# Designing a minibinder against very short patch repair endonuclease

The target is very short patch repair endonuclease from Bacteroidota.

Target sequence: MDNLTPEQRRKNMQAIKSTATKDEVRIAKALWQLGYRYRKNNKKVFGKPDLTFAKYKIAIFIDSEFFHGKDWDLNQERIKSNREYWIPKIERNRKRDAEVNAYLISEEWKVIRFWSKEIQKELDTCLLKVQSEIEFSKSKSEGK

Starting binder sequence: MKNIKVVVEYTEDKEVYVSASIDDDEESINLADGFDLDNIEDEDDIEYYGEMGAKAIIAQELDADDEEELDEELEEGNIELEFTLELEEE

Folding the sequences together gives this model.
């Protein structure tokens, strides 16, 4: 739909220099304000999750839709420009994402992947998902 | 410091094109590539697609290995983004 006005077209944006960091910062700050504590960019966990809750073994990744190939079967057909560069690069990312997920799951981690647009548009839902997984982890540990 | 000027063109057929000039050298990519074109509804969508388009063009220019490397380069580069959305006209 072309609902945009000329004024919306001229907005000066500063977001490009920190796009991935911006989404990570948004959810990290919100979790911190709710009283949660975590590590950011934890290199000691395979796949270097953007956020980790070691106590609950929860790994959180924040993925951009283009670079991580959201709905790949459908969206790879939409890539018209520089397909020979982009399709292999995105497929490699998807393969690595799957390998990271499988490894972490085998080590009993809960893996949560959020799309960047989910963080931007539906932050509260993302927070509820994280909170739910923390509570599930607590009940599972306490039942042992 | 790199100056990136991003123009997002939006057609009645819901094709979205992003062109960028990087220090006055023009590059372009069709941002409909990999995105749901029906999601351009407001200013946040313009920012989202504009940022993604600029990142894709820069990633190609730098041959970045992954998005993390690209984000580090962008953060250090102090890139100034100027953003324009245009409806194609007759």
């Amino acid at each position: 739909m072309d609902n945009l006005t000329p004024e919306q077209r001229r907005k000066n944006m500063q977001a490009i220099k920190s796009t991935a960091t911006k989404d990570e910062v948004r959810i990290a700050k919100a979790l911190w304000q709710l009283g949660y504590r975590y590590r950011k960019n934890n290199k000691k966990v395979f796949g270097k999750p953007d956020l980790t809750f070691a106590k609950y073994k929860i790994a959180i990744f924040i993925d951009s839709e283009f670079f991580h190939g959201k709905d790949w079967d459908l969206n790879q057909e939409r890539i018209k420009s520089n397909r020979e560069y982009w399709i292999p690069k995105i497929e490699r990312n998807r393969k690595r994402d799957a390998e990271v997920n499988a490894y972490l799951i085998s080590e009993e981690w809960k893996v949560i992947r959020f799309w960047s647009k989910e963080i931007q548009k539906e932050l509260d839902t993302c927070l509820l998902k994280v909170q739910s997984e923390i509570e599930f982890s607590k009940s599972k540990s306490e039942g042992k | 410091m790199k100056n990136i000027k991003v123009v997002v063109e939006y057609t009645e057929d819901k094709e979205v094109y992003v062109s960028a000039s990087i220090d006055d050298d023009e590059e372009s990519i069709n941002l409909a590539d990999g995105f749901d074109l029906d999601n351009i509804e407001d200013e946040d969508d313009i920012e989202y697609y504009g940022e993604m388009g600029a990142k894709a063009i820069i990633a190609q220019e730098l041959d970045a290995d992954d998005e993390e490397e690209l984000d580090e380069e962008l953060e250090e580069g102090n890139i100034e983004l100027e953003f324009t959305l245009e409806l194609e006209e007759e």

All structures and binding effects described here, however plausible, are computed predictions and have not been measured.

## Step 1: Q60→E, E67→Q

Against the target, the mutations Q60→E and E67→Q make for a worse predicted binder than the starting design, which remains the reference for comparison. In the reference, binder Q60 on helix 1 hydrogen-bonds to target N82 and W86 and lies against Y85. Binder E67 on helix 2 hydrogen-bonds to target S64 and rests on F67. The variant cannot be placed reliably on the target, so we cannot tell which amide–acid exchange matters.

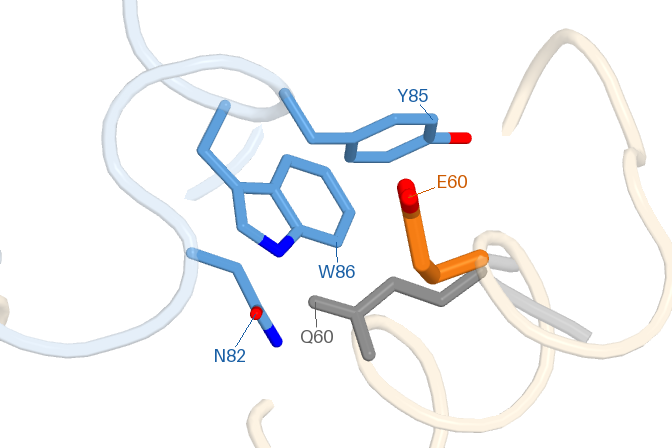
Binder Q60→E overlaid on the reference pose near target N82, Y85 and W86, with the old side chain gray, the new one orange and target residues blue. In every panel, a dashed line is a polar contact in that particular model; the discussion ignores those that don't recur across predictions.

## Step 2: G34→M, K55→L

If G34→M and K55→L are introduced, predicted binding stays about the same, and the reference stands. The binder's loop glycine only grazes the target, whereas methionine settles against target F66. On helix 1, leucine meets target F67 as lysine did. The binder repositions, and its D33 gives up contacts with target I79, K80 and S81 for one backbone-to-backbone hydrogen bond with K80. Gains and losses may cancel.

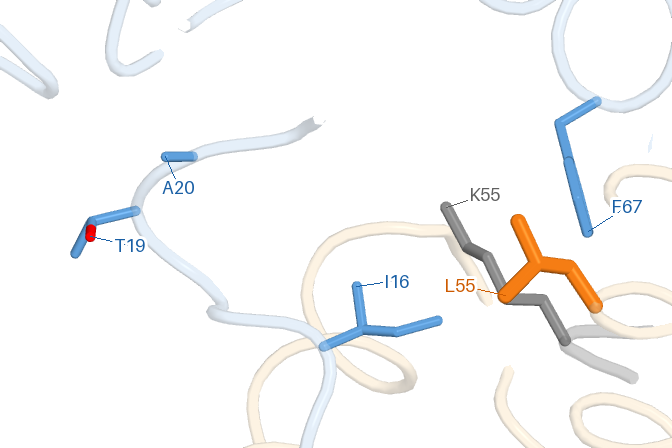
Binder K55→L beside target I16, T19, A20 and F67.

## Step 3: D36→E, E43→W, A54→P

The interaction made by the D36→E, E43→W, A54→P variant is predicted to lose strength against the reference, so it is dropped. No dependable binding mode emerges. Binder D36, in a loop, only brushes target R78, but tryptophan cannot replace the salt bridge from binder E43 to target K11. Binder A54 makes no lasting contact, yet proline there could distort helix 1 because it lacks a backbone NH.

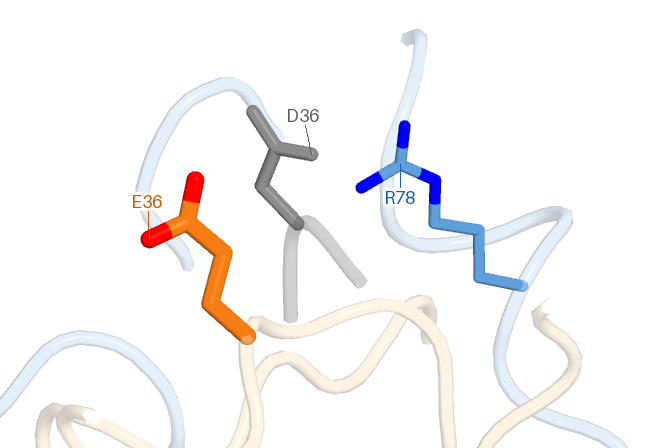
Binder D36→E overlaid on the reference pose near target R78.

## Step 4: D45→P, A59→S, I79→V

The D45→P, A59→S, I79→V form of the binder is expected to grip the target less tightly and is discarded. Its position on the target is uncertain. Proline removes the helix 1 carboxylate that pairs with target K117 and K121, a plausible cost. Serine puts a hydroxyl where binder A59 touches the nonpolar ring of target F67. Binder I79, on strand 4, has no regular target partner.

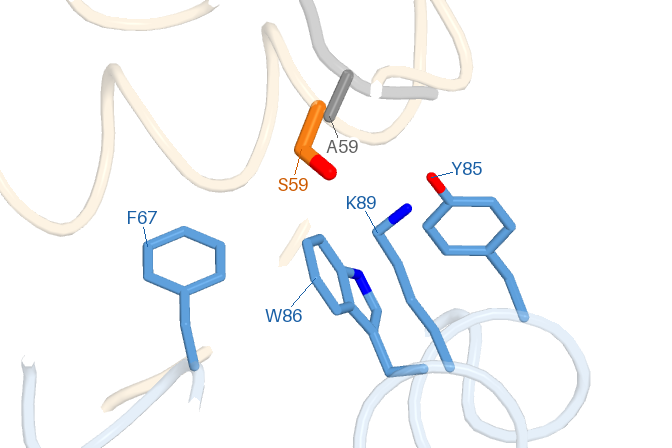
Binder A59→S with target F67, Y85, W86 and K89.

## Step 5: G34→M, F35→M, D44→E

Our model suggests that G34→M, F35→M and D44→E together enhance recognition of the target, and this variant becomes the reference. Binder M34 now lies against both target F66 and W86, while M35 keeps the F66 contact that phenylalanine made. Flexible, nonpolar methionines suit such an aromatic surface. On helix 1, binder D44 only skimmed target K121, whereas the longer glutamate forms a salt bridge with target R26. G34→M brought no net gain in step 2, so its contribution may depend on its companions.

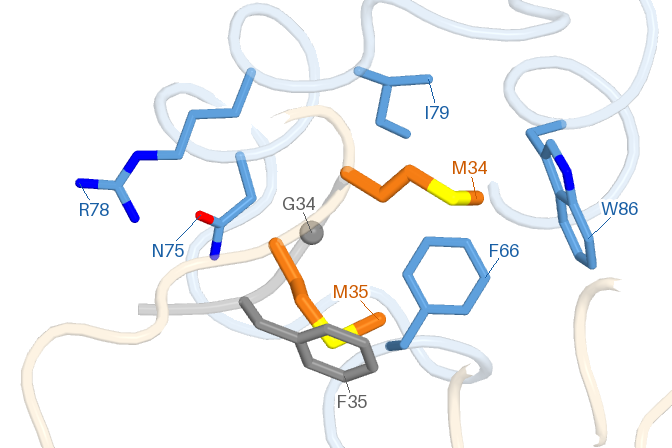
Binder G34→M and F35→M among target F66, N75, R78, I79 and W86.

## Step 6: E44→G, Y49→F, E82→Q

Against the target, E44→G, Y49→F and E82→Q make for a worse binder in the prediction, and none is kept. Glycine gives up the salt bridge to target R26, and phenylalanine lacks the hydroxyl with which binder Y49 hydrogen-bonds to target K117. Binder E47 also loses its pairing with target K11. These polar losses along helix 1 probably matter more than position 82 on strand 4, which is peripheral with either side chain.

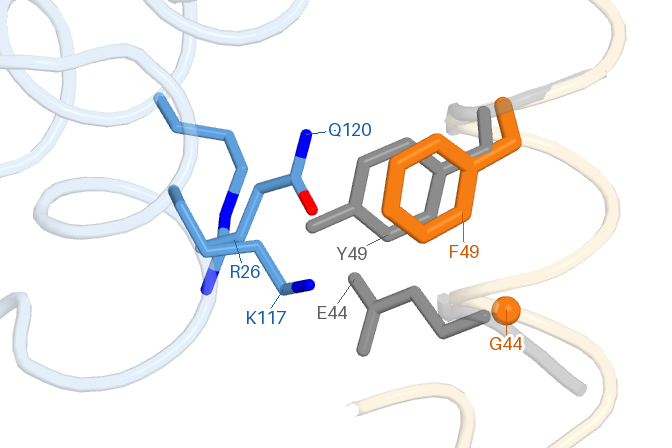
Binder E44→G and Y49→F near target R26, K117 and Q120.

## Step 7: E67→D, L81→V

If E67→D and L81→V are introduced, binding is predicted to weaken, so the reference is unchanged. Aspartate keeps the charge and the contact with target F67 but loses the hydrogen bond to target S64, perhaps because it is one carbon shorter. On strand 4, valine loses leucine's light contact with target M13, Q14 and A15. Either shortening could contribute.

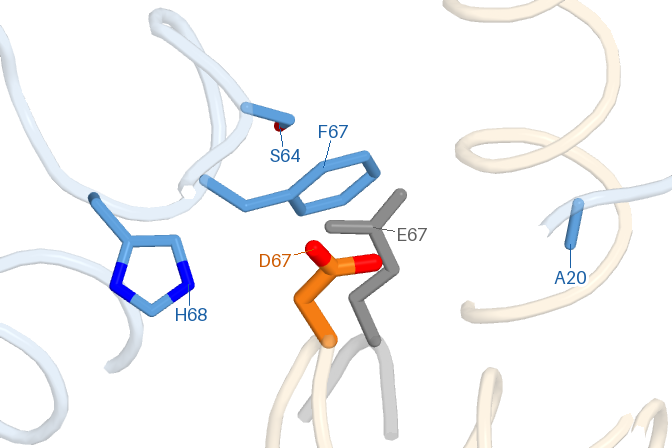
Binder E67→D beside target A20, S64, F67 and H68.

## Step 8: A56→I, E89→F

The interaction made by the A56→I, E89→F variant gains greatly in predicted strength, making it the new reference. Binder A56 on helix 1 reaches only target W86, whereas isoleucine meets F66, F67 and W86 together. Binder M34 also gains contacts with target I79 and S81, and binder D45 a hydrogen bond to target Q120. Binder F89, near the chain's end, does not engage the target. Better filling of the aromatic patch is therefore the likelier explanation, although the two mutations are not tested separately.

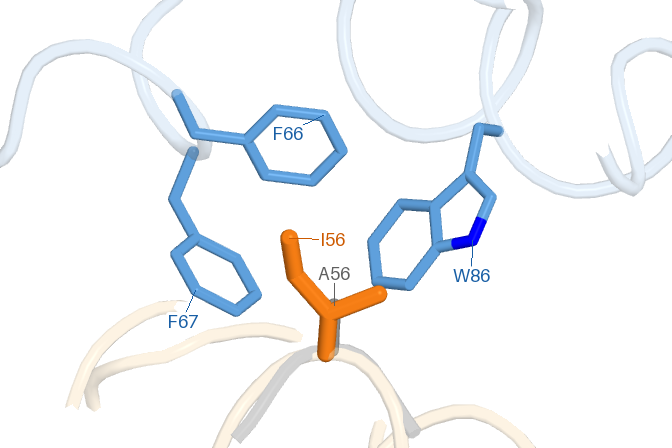
Binder A56→I with target F66, F67 and W86.

## Step 9: D45→E, K55→L, E75→G

The D45→E, K55→L, E75→G form is modelled to grip the target less tightly and is set aside. Binder D45 pairs with target K117 and K121 and hydrogen-bonds to Q120. Of these polar links, glutamate retains only the one to K117, suggesting that the shorter acid fits better. Binder L55 preserves contact with target S18 and F67, but binder I56 loses F67. Glycine at 75 removes a charge close to the like-charged target E24, though it may also loosen helix 2.

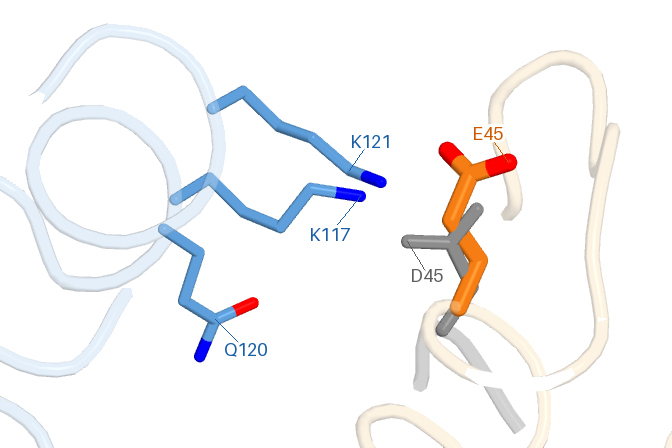
Binder D45→E near target K117, Q120 and K121.

## Step 10: E51→M, K55→E, I56→L

Our model suggests that E51→M, K55→E and I56→L severely hinder recognition of the target, and the reference stays. Each helix 1 mutation removes a contact: binder M51 loses the hydrogen bond to target T19, E55 loses target S18, and L56 loses target F67. The binder's loop gains backbone hydrogen bonds, but its M34 leaves target F66. Poorer coverage of the aromatic patch may be part of the cost.

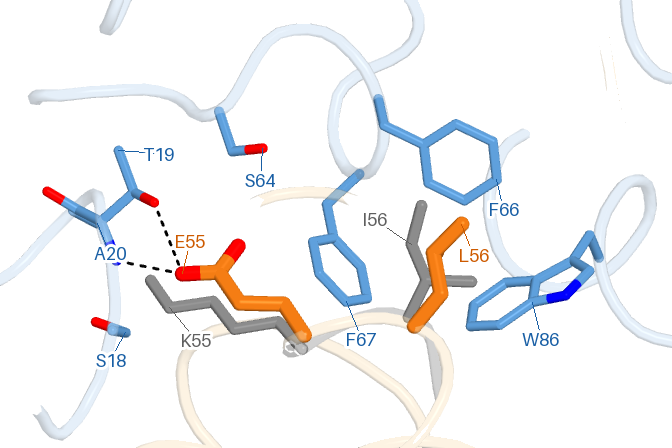
Binder I56→L and K55→E among target S18, T19, A20, S64, F66, F67 and W86.

## Step 11: E44→L, K55→Y, L87→N

Against the target, E44→L, K55→Y and L87→N make for a much worse predicted binder, which is not retained. Leucine at 44 loses both the salt bridge to target R26 and contact with Q120. Tyrosine at 55 keeps target F67 but loses S18, and position 87 on strand 4 loses only faint contacts. The binder sits differently, with its D45 no longer bonded to target Q120 and its Y48 away from target S116. The missing acid and the bulky ring could both unsettle helix 1.

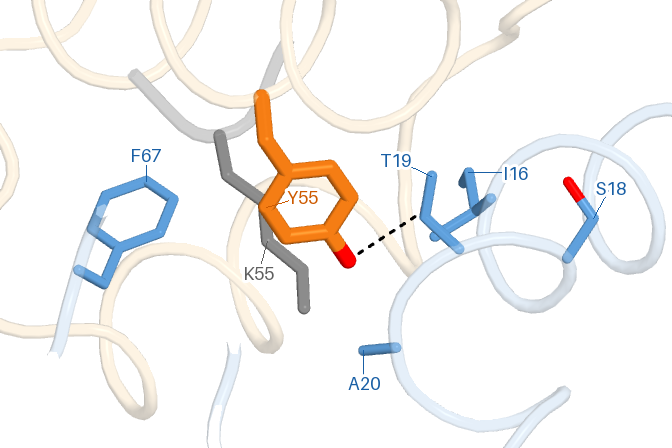
Binder K55→Y beside target I16, S18, T19, A20 and F67.

## Step 12: E43→V, D65→S, L81→Y

If E43→V, D65→S and L81→Y are introduced, binding is expected to stay about the same, and the reference is kept. Valine abandons the salt bridge to target K11. In the binder's loop, D65 makes a backbone hydrogen bond to target K89, while serine lies against K89 and bonds to R92 and N93. Tyrosine at 81 skims target A15 and I16 as leucine did. The K11 pairing seems either dispensable or offset by the new loop contacts.

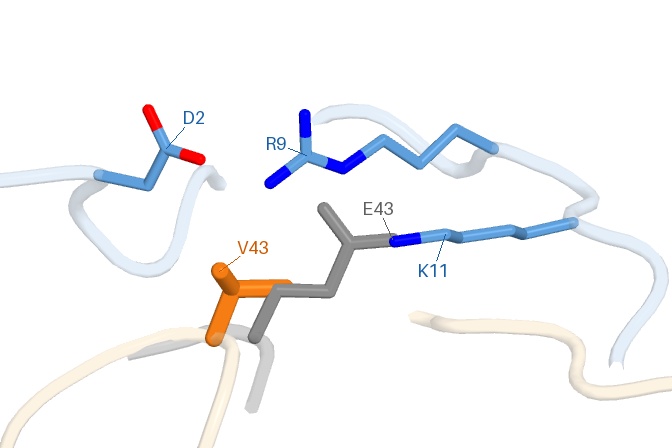
Binder E43→V near target D2, R9 and K11.

## Step 13: D45→F, D65→N, E67→K

The interaction made by the D45→F, D65→N, E67→K variant loses a great deal of predicted strength, so the reference holds. The model finds no convincing arrangement for the complex. Three acids disappear at once: binder D45 facing target K117 and K121, D65 beside target K89, and E67, which bonds to target S64. Removing negative charge and adding a lysine plausibly suits this lysine-rich surface poorly.

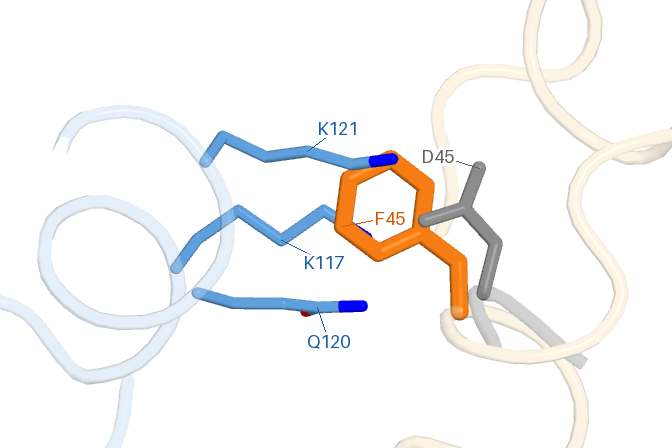
Binder D45→F overlaid on the reference pose near target K117, Q120 and K121.

## Step 14: D25→K, Q60→E, D65→E

The D25→K, Q60→E, D65→E form is predicted to grip the target more tightly and becomes the reference. Binder position 25, on strand 3, stays clear of the target. Binder E60 keeps the hydrogen bond to target W86 and rests on N82, Y85 and W86, though the bond to N82 goes. Binder E65 retains the backbone bond to target K89, while binder I56 loses target F67. These contacts do not explain the gain. Q60→E also appeared in step 1, so that result does not rule out glutamate here.

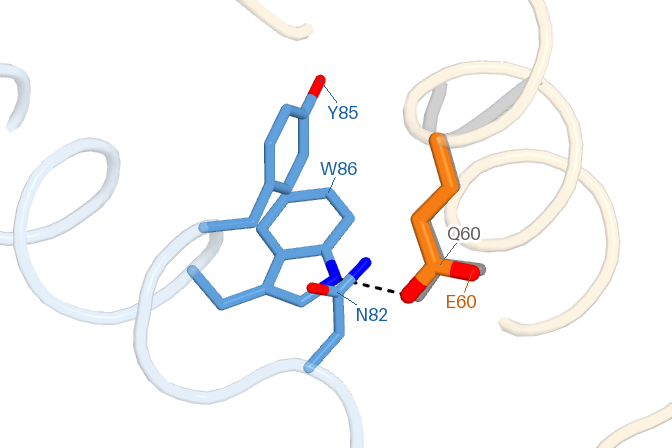
Binder Q60→E with target N82, Y85 and W86.

## Step 15: L74→I, E86→I

Our model suggests that L74→I and E86→I enhance recognition of the target, and both enter the reference. Binder I74 on helix 2 gains a glancing contact with target S18, while I86 on strand 4 loses one with target R10. Such small differences do not account for the result. Isoleucine favors strands and might steady the binder's fold, but that is conjecture.

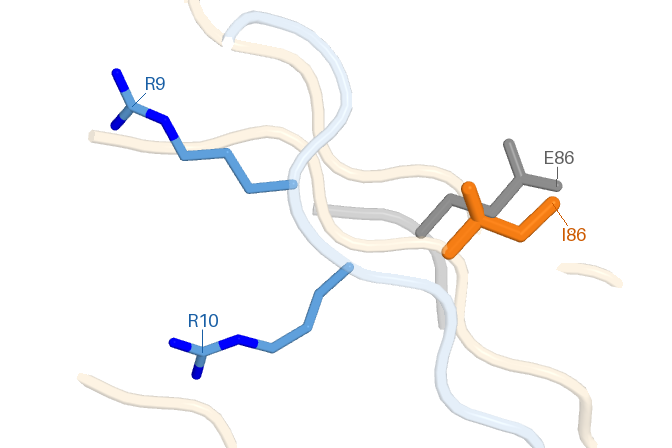
Binder E86→I near target R9 and R10.

## Step 16: E67→Q, L81→V

Against the target, E67→Q and L81→V make for a far worse computed binder, and neither is adopted. Glutamine still rests on target F67 but loses the hydrogen bond to S64, as aspartate did in step 7. Binder V81 gains packing and a backbone hydrogen bond with target I16, while binder E41 loses its salt bridge to target K121. The S64 bond may need both the length and the charge of glutamate.

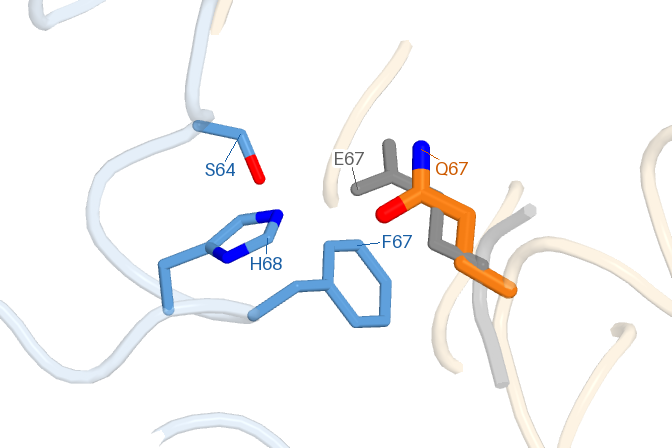
Binder E67→Q beside target S64, F67 and H68.

## Step 17: E51→R, A64→L, D71→W

If E51→R, A64→L and D71→W are introduced, modelled binding weakens, leaving the reference in place. Arginine loses binder E51's hydrogen bond to target T19 and brings a positive charge close to target K22. Loop residue L64 keeps alanine's backbone bond to target K89, and W71 on helix 2 gains contact with target T21. The charge reversal plausibly outweighs this and the other added contacts.

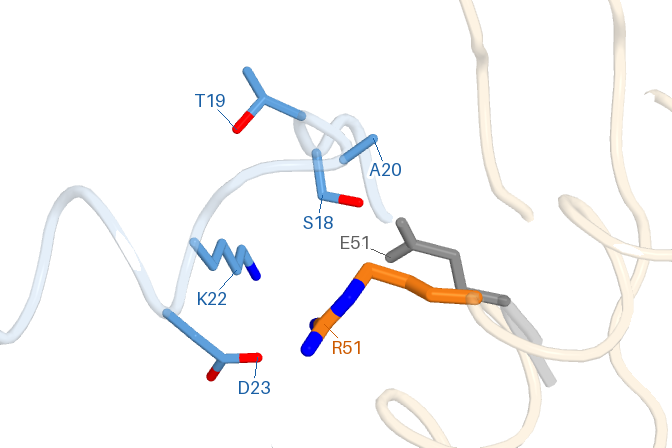
Binder E51→R among target S18, T19, A20, K22 and D23.

## Step 18: D33→A, E80→Q, L87→V

The interaction made by the D33→A, E80→Q, L87→V variant is expected to lose strength, and the reference remains. Binder A33 preserves both the packing and the backbone hydrogen bond with target K80, and V87 merely brushes target R9. The clearest loss is on strand 4, where neutral glutamine cannot maintain binder E80's salt bridge to target K17. Losing two acids may also reduce the general attraction to this basic surface.

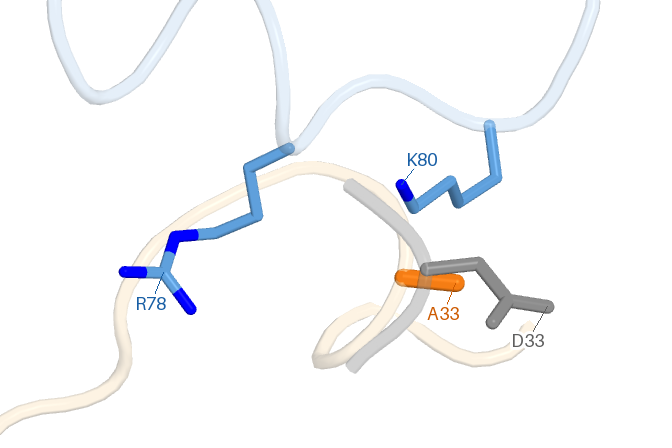
Binder D33→A near target R78 and K80.

## Step 19: E65→D, L81→V

The E65→D, L81→V form is predicted to grip the target less tightly and is not carried forward. Binder D65 exchanges the backbone bond to target K89 for a salt bridge with it and a backbone bond to R92. Binder V81 sits more closely against target I16 than leucine did. These contacts look favorable and leave the decline unexplained. All three variants containing L81→V fare worse, though it never appears alone.

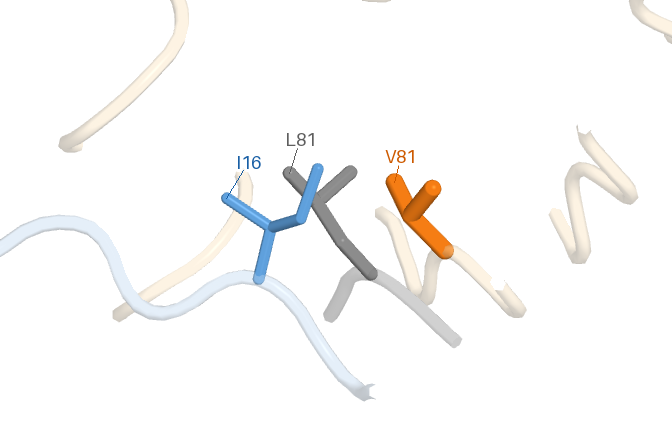
Binder L81→V beside target I16.

## What the predictions favor

The best design is the reference from step 15. Its interface is confidently modelled, and it is predicted to bind far better than the starting design. It carries D25→K, G34→M, F35→M, D44→E, A56→I, Q60→E, D65→E, L74→I, E86→I and E89→F.

Final binder sequence: MKNIKVVVEYTEDKEVYVSASIDDKEESINLADMMDLDNIEDEEDIEYYGEMGAKIIIAEELDAEDEEELDEEIEEGNIELEFTLILEFE

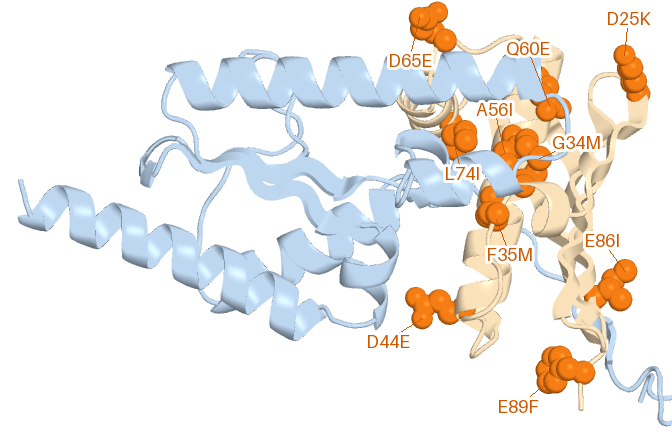
The final complex, with the target pale blue, the binder pale orange and side chains that differ from the start shown as orange spheres.

Because mutations always come in groups, preferences at single positions are inferences. The predictions favor nonpolar side chains over target F66, F67 and W86: methionines at binder positions 34, 35 and 52 and isoleucine at 56, with lysine at 55 also covering F67. Binder Y48 lies against target S116, K117 and Q120 and hydrogen-bonds to target E65.

Around this core, they favor acids facing the target's basic residues: binder E44 for target R26, D45 for K117 and K121, and E80 for K17. Glutamates also supply hydrogen bonds, from binder E51 to target T19, E60 to N82 and W86, and E67 to S64. Length appears to matter alongside charge, with aspartate preferred at binder position 45 and glutamate at 67.

The predictions argue against proline in helix 1, removing these acids, a positive charge facing target K22, and valine at binder position 81. They also caution against glutamate or tyrosine at 55 and leucine at 56, where the binder meets the aromatic patch.